# Designing a minibinder against a Methylophilus phosphohistidine phosphatase

The surface this binder covers lies mostly toward the C-terminus of a Methylophilus phosphohistidine phosphatase, shown here as a sequence that may be just one domain. It takes in a long loop, a stretch of β-sheet and the tail of the chain. The binder has 68 residues and faces it with strands and loops. All structures and outcomes here are computed predictions, with no experimental measurement behind them.

Target sequence: MAVRNLILWRHAEAEDLLHGHSDLERALTKKGHKQAKQMAAWLKKYLPKQTYAMVSPALRTKETAAYWADGWQEENRLAPERPLQPILQLLEQSPFEHIMLVGHQPWIGELAAQCLGMEDTQLSIKKGAVWWLRLPKSGPPYKLYSVQSPDLVE

Starting binder: MERYELPDGITAVVLPIETGSIKFVIILQDKKNVAFVFRVKGKFLVETDDDESFEAETFEEAEEIVKR

Backbone model:
């Protein structure tokens, strides 16, 4: 059963990597917190009620998702720099109709490109942005349903 | 999805979008996005970098921003 609504949320602006700390420990900036809060308000208003959310173990993605809800699943396959294929398998095997992934470039843009039928294109989803893809009744490719920028949320 | 080949090796990919804006435009060079252009709240938003975006009142203004 294919995911009908795929919501891709790239983490908001994060601090630079500090010497002596891991990439996974990078937290959101003050601006990043504002971005995530504003986007979360939009998501709470418009996402389907039964959206199943999976979030990368990185601090920046968990801080981003926390503005939306407490009830998401931490998923190691969404960690930074992870390959796309296992993520595709995760989605293919999913029983859920509506899935949100909170994650990172490059895999989040690669996933968007593949779903949209643009497999050879390198897409870079902006930090904090939401790309909402919807599967037509006729099947793939997915079509864009909504794009929300952290700089100007509808 | 529609693709338009433009001068200077640039491709515009136009995707229909159902909410807010009728179309979402991806500007590509060498198969990578160099800009996104779409309507939000009656304006055009031009995203050229993770850290840069510009508001335009008309599509023509948005095109000029992309050409910079």
């Amino acid at each position: 059963m294919a995911v009908r609504n795929l919501i891709l949320w790239r983490h908001a602006e994060a601090e630079d990597l500090l010497h002596g700390h891991s990439d996974l420990e990078r937290a959101l900036t003050k601006k990043g917190h504002k971005q995530a809060k504003q986007m979360a308000a939009w998501l709470k208003k418009y996402l389907p009620k039964q959206t199943y959310a999976m979030v990368s173990p990185a601090l920046r993605t968990k801080e981003t998702a926390a503005y939306w809800a407490d009830g998401w699943q931490e998923e190691n396959r969404l960690a930074p720099e992870r390959p796309l294929q296992p993520i595709l398998q995760l989605l293919e095997q999913s029983p859920f109709e509506h899935i949100m992934l909170v994650g990172h470039q490059p895999w989040i843009g690669e996933l968007a490109a593949q779903c949209l039928g643009m497999e050879d294109t390198q897409l870079s989803i902006k930090k904090g942005a939401v790309w909402w893809l919807r599967l037509p009744k006729s099947g793939p490719p997915y079509k864009l349903y909504s794009v929300q920028s952290p700089d100007l949320v509808e | 999805m529609e693709r338009y080949e433009l001068p200077d090796g640039i491709t515009a990919v136009v995707l229909p979008i159902e909410t807010g804006s009728i179309k979402f435009v991806i500007i590509l060079q060498d198969k990578k996005n160099v800009a996104f252009v779409f309507r939000v709240k009656g304006k055009f938003l031009v995203e050229t970098d993770d850290d840069e975006s510009f508001e335009a009142e008309t599509f023509e203004e948005a095109e000029e921003i992309v050409k910079r």

Each variant is built on the best design so far and compared with it.

## The sheet face and its borders

Phe24→Tyr in the binder scores far below the starting design. Phe24 lies on strand 3, against the target's Trp131, Leu144 and Val147, and with tyrosine the complex cannot be modelled reliably. A plausible reason is that this hydrophobic patch offers the added hydroxyl neither room nor a partner.

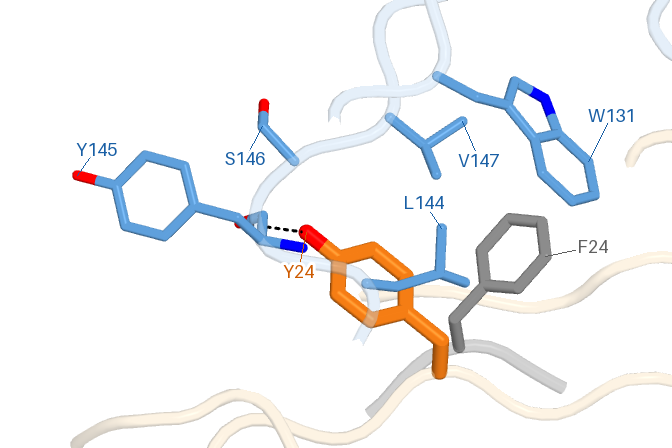
Phe24→Tyr beside target Trp131, Leu144 and Val147, with the old side chain gray, the new one orange and target residues blue. In every panel, a dashed line is a polar contact in that particular model; the text goes by what most predictions agree on, which may be fewer bonds.

With Ser53→Glu, on binder strand 6, the variant scores below the start. Serine hydrogen-bonds to the target's Asp151, whereas glutamate puts a negative charge next to it, probably trading attraction for repulsion. Binder Lys41 gains a salt bridge to target Glu154, but binder Phe38 loses its contact with target Val147.

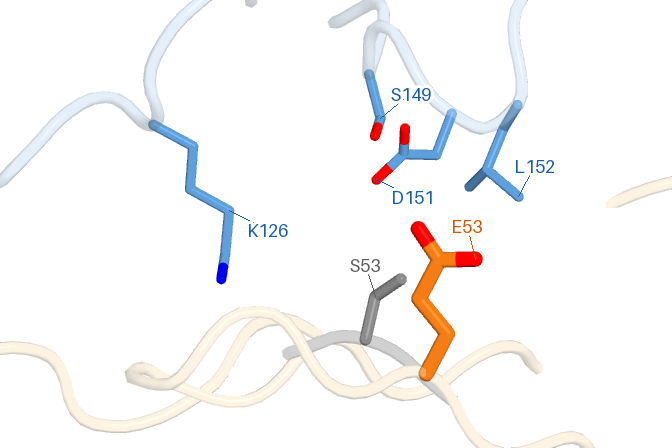
Ser53→Glu near target Lys126, Ser149 and Asp151.

Met1→Phe, at the binder's N-terminus, also scores below the start. The flexible methionine rests on the target's Met118. A rigid ring may fit there less easily, though the variant's placement is too uncertain to tell.

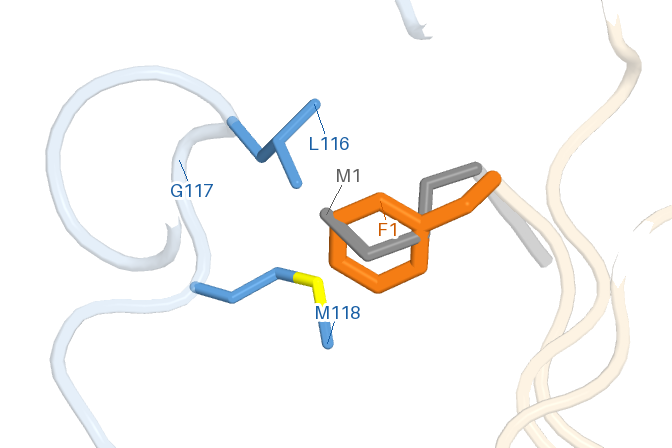
Met1→Phe near target Leu116, Gly117 and Met118.

Lys32→Arg keeps the charge in a binder loop and scores below the start. Lysine lies against the target's Gln122. The arginine variant yields no dependable binding arrangement, so the contacts leave the drop unexplained.

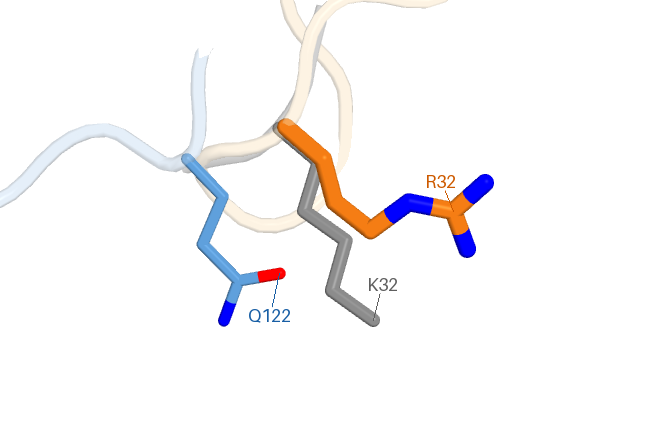
Lys32→Arg beside target Gln122.

Phe36→Asn, on binder strand 4, scores above the start and becomes the best design so far. Phenylalanine presses on the target's Ser124 and Trp131, while asparagine hydrogen-bonds to the Ser124 backbone. Exposed loop backbone is a natural partner for a short amide, which may explain the gain. Nearby, binder Leu15 picks up target Met118, while binder Ile26 lets go of Met118 and Leu123.

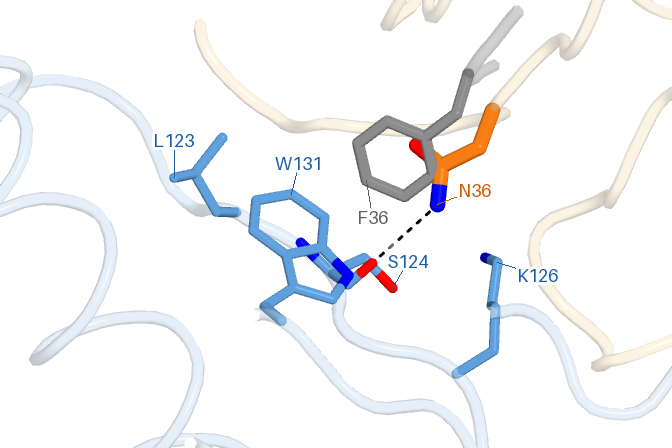
Phe36→Asn among target Leu123, Ser124, Lys126 and Trp131.

## Around the target's Tyr145 and Ser124

Glu18→Arg scores below the best design so far, which carries Asn36. In this binder loop, glutamate lies against the target's Tyr145 and makes a backbone-to-backbone hydrogen bond with Leu144. Arginine keeps the tyrosine contact but loses that bond and brings a positive charge close to the target's Arg134, a likely source of repulsion. Binder Leu15 also slips off target Met118.

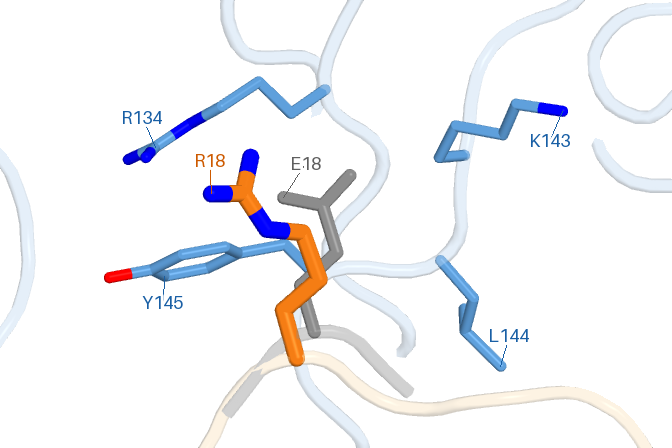
Glu18→Arg near target Arg134, Leu144 and Tyr145.

Made together, Glu18→Thr and Asp49→His score below the best design so far. Threonine preserves the backbone bond to target Leu144 but no longer lies against Tyr145. In another binder loop, Asp49 only grazes the target's Ser124 and Lys126, and histidine grazes just Ser124. Losing the tyrosine contact could matter, but the effects of the two edits cannot be separated.

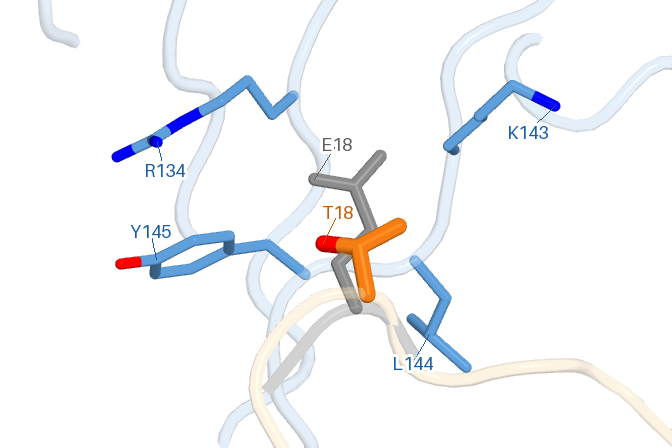
Glu18→Thr near target Arg134, Lys143, Leu144 and Tyr145.

Lengthening the binder's amide with Asn36→Gln gives a variant that scores below the best design so far. Glutamine rests on the target's Lys126 and gives up the hydrogen bond to the Ser124 backbone, although binder Lys31 gains a salt bridge to target Asp120. With both phenylalanine and glutamine trailing asparagine, the position seems to need a polar group at a particular reach.

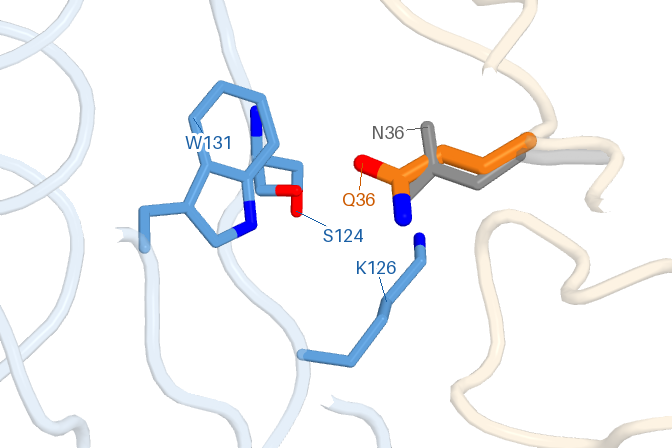
Asn36→Gln near target Ser124, Lys126 and Trp131.

## The rim of the interface

Lys41→Gln scores about level with the best design so far and is not carried forward. By now this binder loop lysine only brushes the target's Glu154, and glutamine has no lasting contact at all. So faint an interaction apparently costs little to remove.

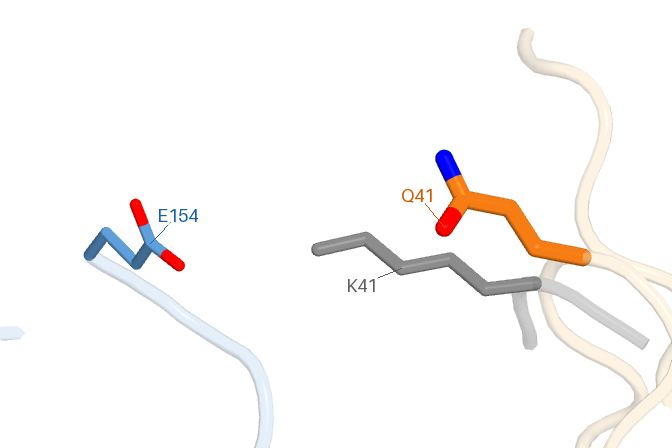
Lys41→Gln near target Glu154.

Gln29→Glu, on binder strand 3, scores above the best design so far and joins Asn36 in the design. Neither side chain makes a persistent contact with the target, so the contacts do not explain the gain. An effect on the binder's own fold or overall charge is possible, but that is a guess.

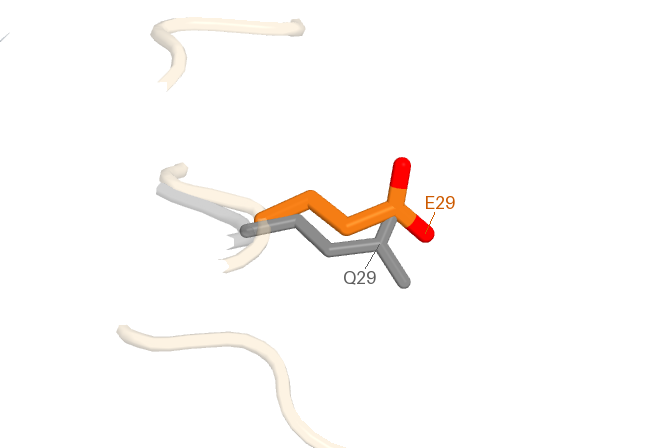
Gln29→Glu, with no target residue close enough to be drawn.

The charge reversal Lys32→Glu scores below the new best design so far. Either residue only skims the target's Gln122, and the visible changes are elsewhere. Binder Asp51 loses its salt bridge to target Lys127 and sits near the like-charged Glu13, and binder Thr48 loses a backbone hydrogen bond to Lys126. Binder Asp50 meanwhile gains contacts with target Arg10 and Lys127. That reshuffling may contribute, but since arginine also fares worse than lysine, charge alone does not account for this position.

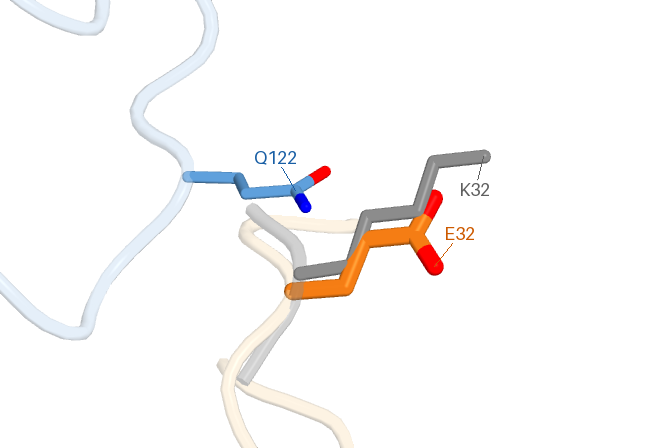
Lys32→Glu beside target Gln122.

## Along the target's strand and loops

The pair Leu15→Ile and Thr19→Ser scores above the best design so far, and both edits are kept. On binder strand 2, leucine touches the target's Met118 and Leu144, while isoleucine touches only Leu144 in this model. In the following loop, serine retains threonine's packing and hydrogen bonds with target Tyr145. Binder Ile17 shifts from target Val147 to Leu144, Glu18 gains target Lys143, and Thr48 loses its backbone bond to target Lys126. The segment may sit better along the target strand, but neither edit can be credited alone.

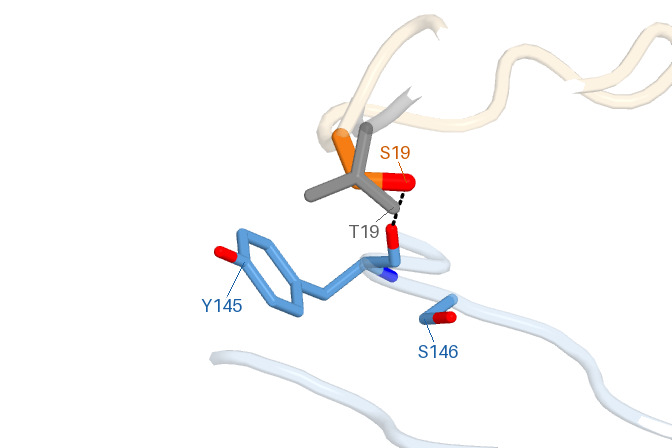
Thr19→Ser beside target Tyr145 and Ser146.

Ser53→Gly scores below the best design so far. Without the hydroxyl, the binder loses its hydrogen bond to target Asp151 and makes only glancing contact with that residue and Lys126. Glycine also tends to destabilize strands. Taken with the glutamate result, this suggests that the hydrogen bond itself is useful.

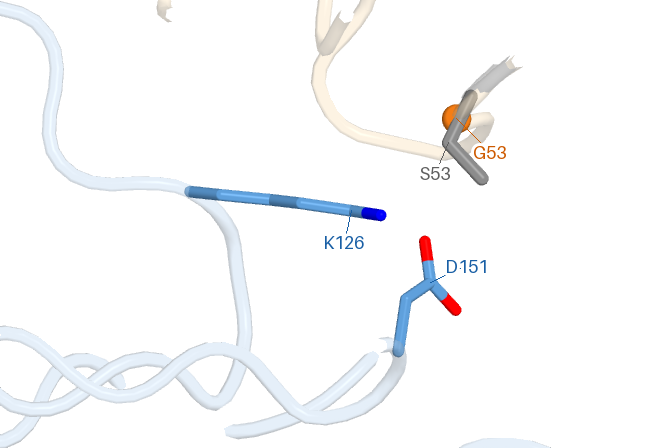
Ser53→Gly near target Lys126 and Asp151.

Leu28→Phe, on binder strand 3, scores far below the best design so far. Leucine sits against the target's Thr121, and the ring reaches both Thr121 and Met118. However, the backbone hydrogen bond between binder Lys31 and target Gln122 disappears. The extra bulk may push the loops apart, costing more than the added packing returns.

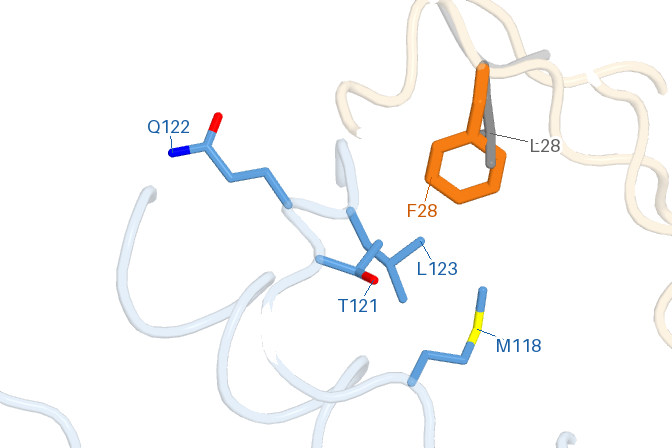
Leu28→Phe near target Met118, Thr121, Gln122 and Leu123.

Val34→Gln, on binder strand 4, scores far above the best design so far and is carried forward. Valine has no stable contact with the target. Glutamine hydrogen-bonds to the backbone of the target's Gln122 and Ser124 and to the Ser124 side chain, probably because its longer amide can both reach the loop and act as donor and acceptor.

The sheet face adjusts too. Binder Ile17 gains target Ser146 and Val147, and binder Glu18 adds a backbone bond with Tyr145. Binder Ser19 loses a hydrogen bond to Tyr145 while keeping its backbone pairing, and binder Phe24 moves off Trp131 and Leu144.

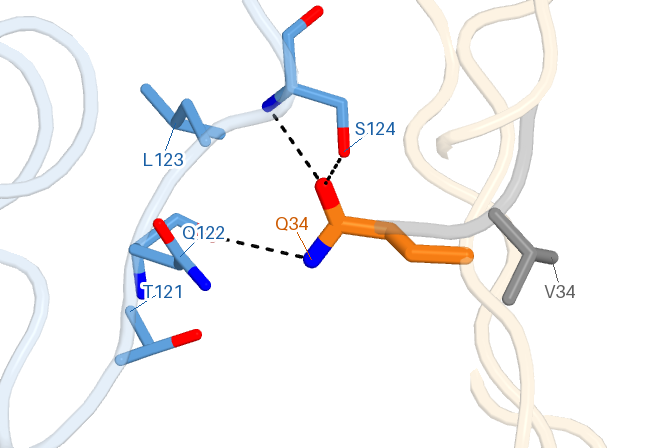
Val34→Gln beside target Thr121, Gln122, Leu123 and Ser124.

Ser19→His scores about the same as the best design so far, so the binder keeps serine. Both residues lie against the target's Tyr145 and pair with it backbone to backbone. That bond needs no particular side chain, which likely explains the tolerance.

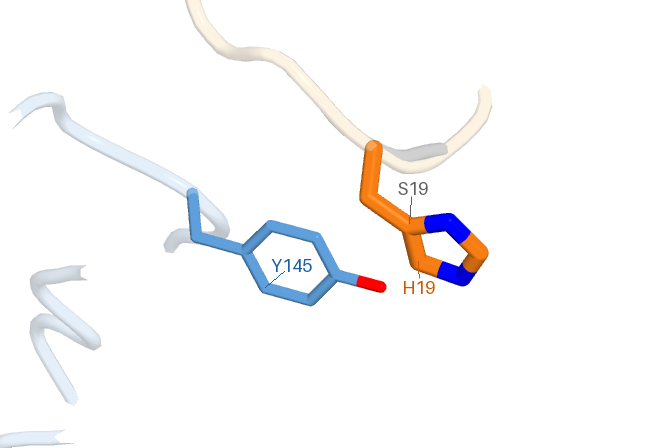
Ser19→His beside target Tyr145.

With Glu47→Pro, on binder strand 5, the variant scores far below the best design so far. Glutamate rests on the target's Lys126 and hydrogen-bonds to Ser149, despite lying near the like-charged Asp151. Proline keeps only the Lys126 contact. Binder Ile15, Leu45 and Asp51 also lose their respective contacts with target Met118, Asp151 and Arg10. Proline lacks a backbone NH, and such widespread losses suggest that it distorts the binder's sheet.

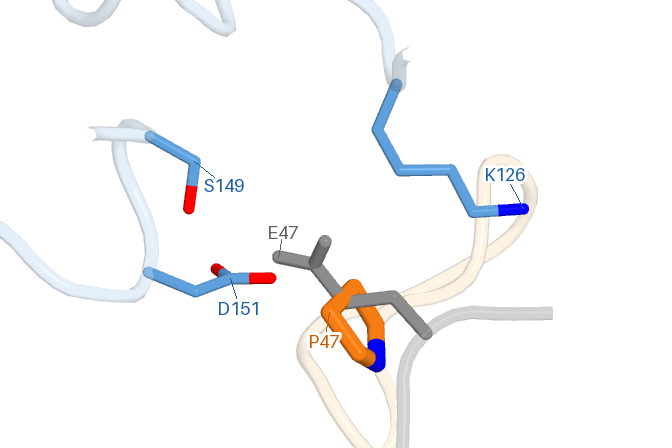
Glu47→Pro near target Lys126, Ser149 and Asp151.

## What the target asks of a binder

The best design overall carries Leu15→Ile, Thr19→Ser, Gln29→Glu, Val34→Gln and Phe36→Asn. It scores far above the start, and its interface is predicted with confidence.

Final binder: MERYELPDGITAVVIPIESGSIKFVIILEDKKNQANVFRVKGKFLVETDDDESFEAETFEEAEEIVKR

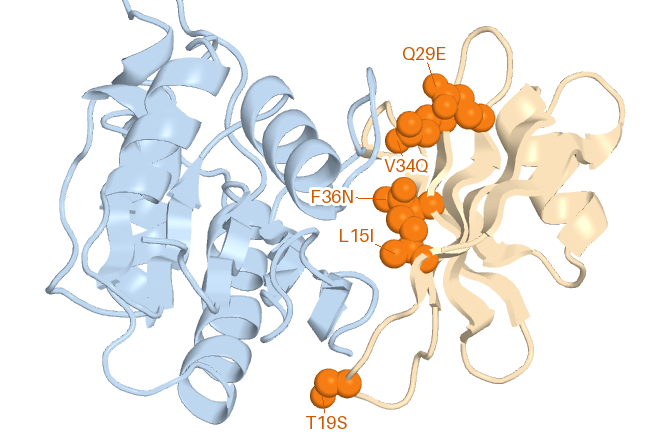
The whole final complex, with the target pale blue, the binder pale orange and the side chains that differ from the start as orange spheres.

The predictions favor amides facing the target's Gln122–Ser124 loop, with lengths matched to the gap: glutamine at binder position 34 and the shorter asparagine at 36. Along the target's Leu144–Val147 strand, they favor hydrophobic packing from binder Ile15, Ile17 and Phe38, together with backbone pairing from residues 18 and 19. Glutamate suits position 18, while 19 accepts serine or histidine.

Toward the target's tail, the modelled interface uses binder Ile22, Phe38 and Leu45 to cover Leu152. Binder Glu47 hydrogen-bonds to target Ser149, Asp51 forms a salt bridge with target Arg10, and a small hydroxyl at position 53 serves target Lys126 and Asp151. The models also prefer the binder's Met1 and Lys32 to the replacements tried, and glutamate at 29, for reasons that remain unclear.

The predictions argue against a hydroxyl on the ring at binder position 24, aromatic bulk at 28, proline at 47 and glycine at 53. They also disfavor introducing a positive charge at 18, beside the target's Arg134, or a negative one at 53, beside its Asp151.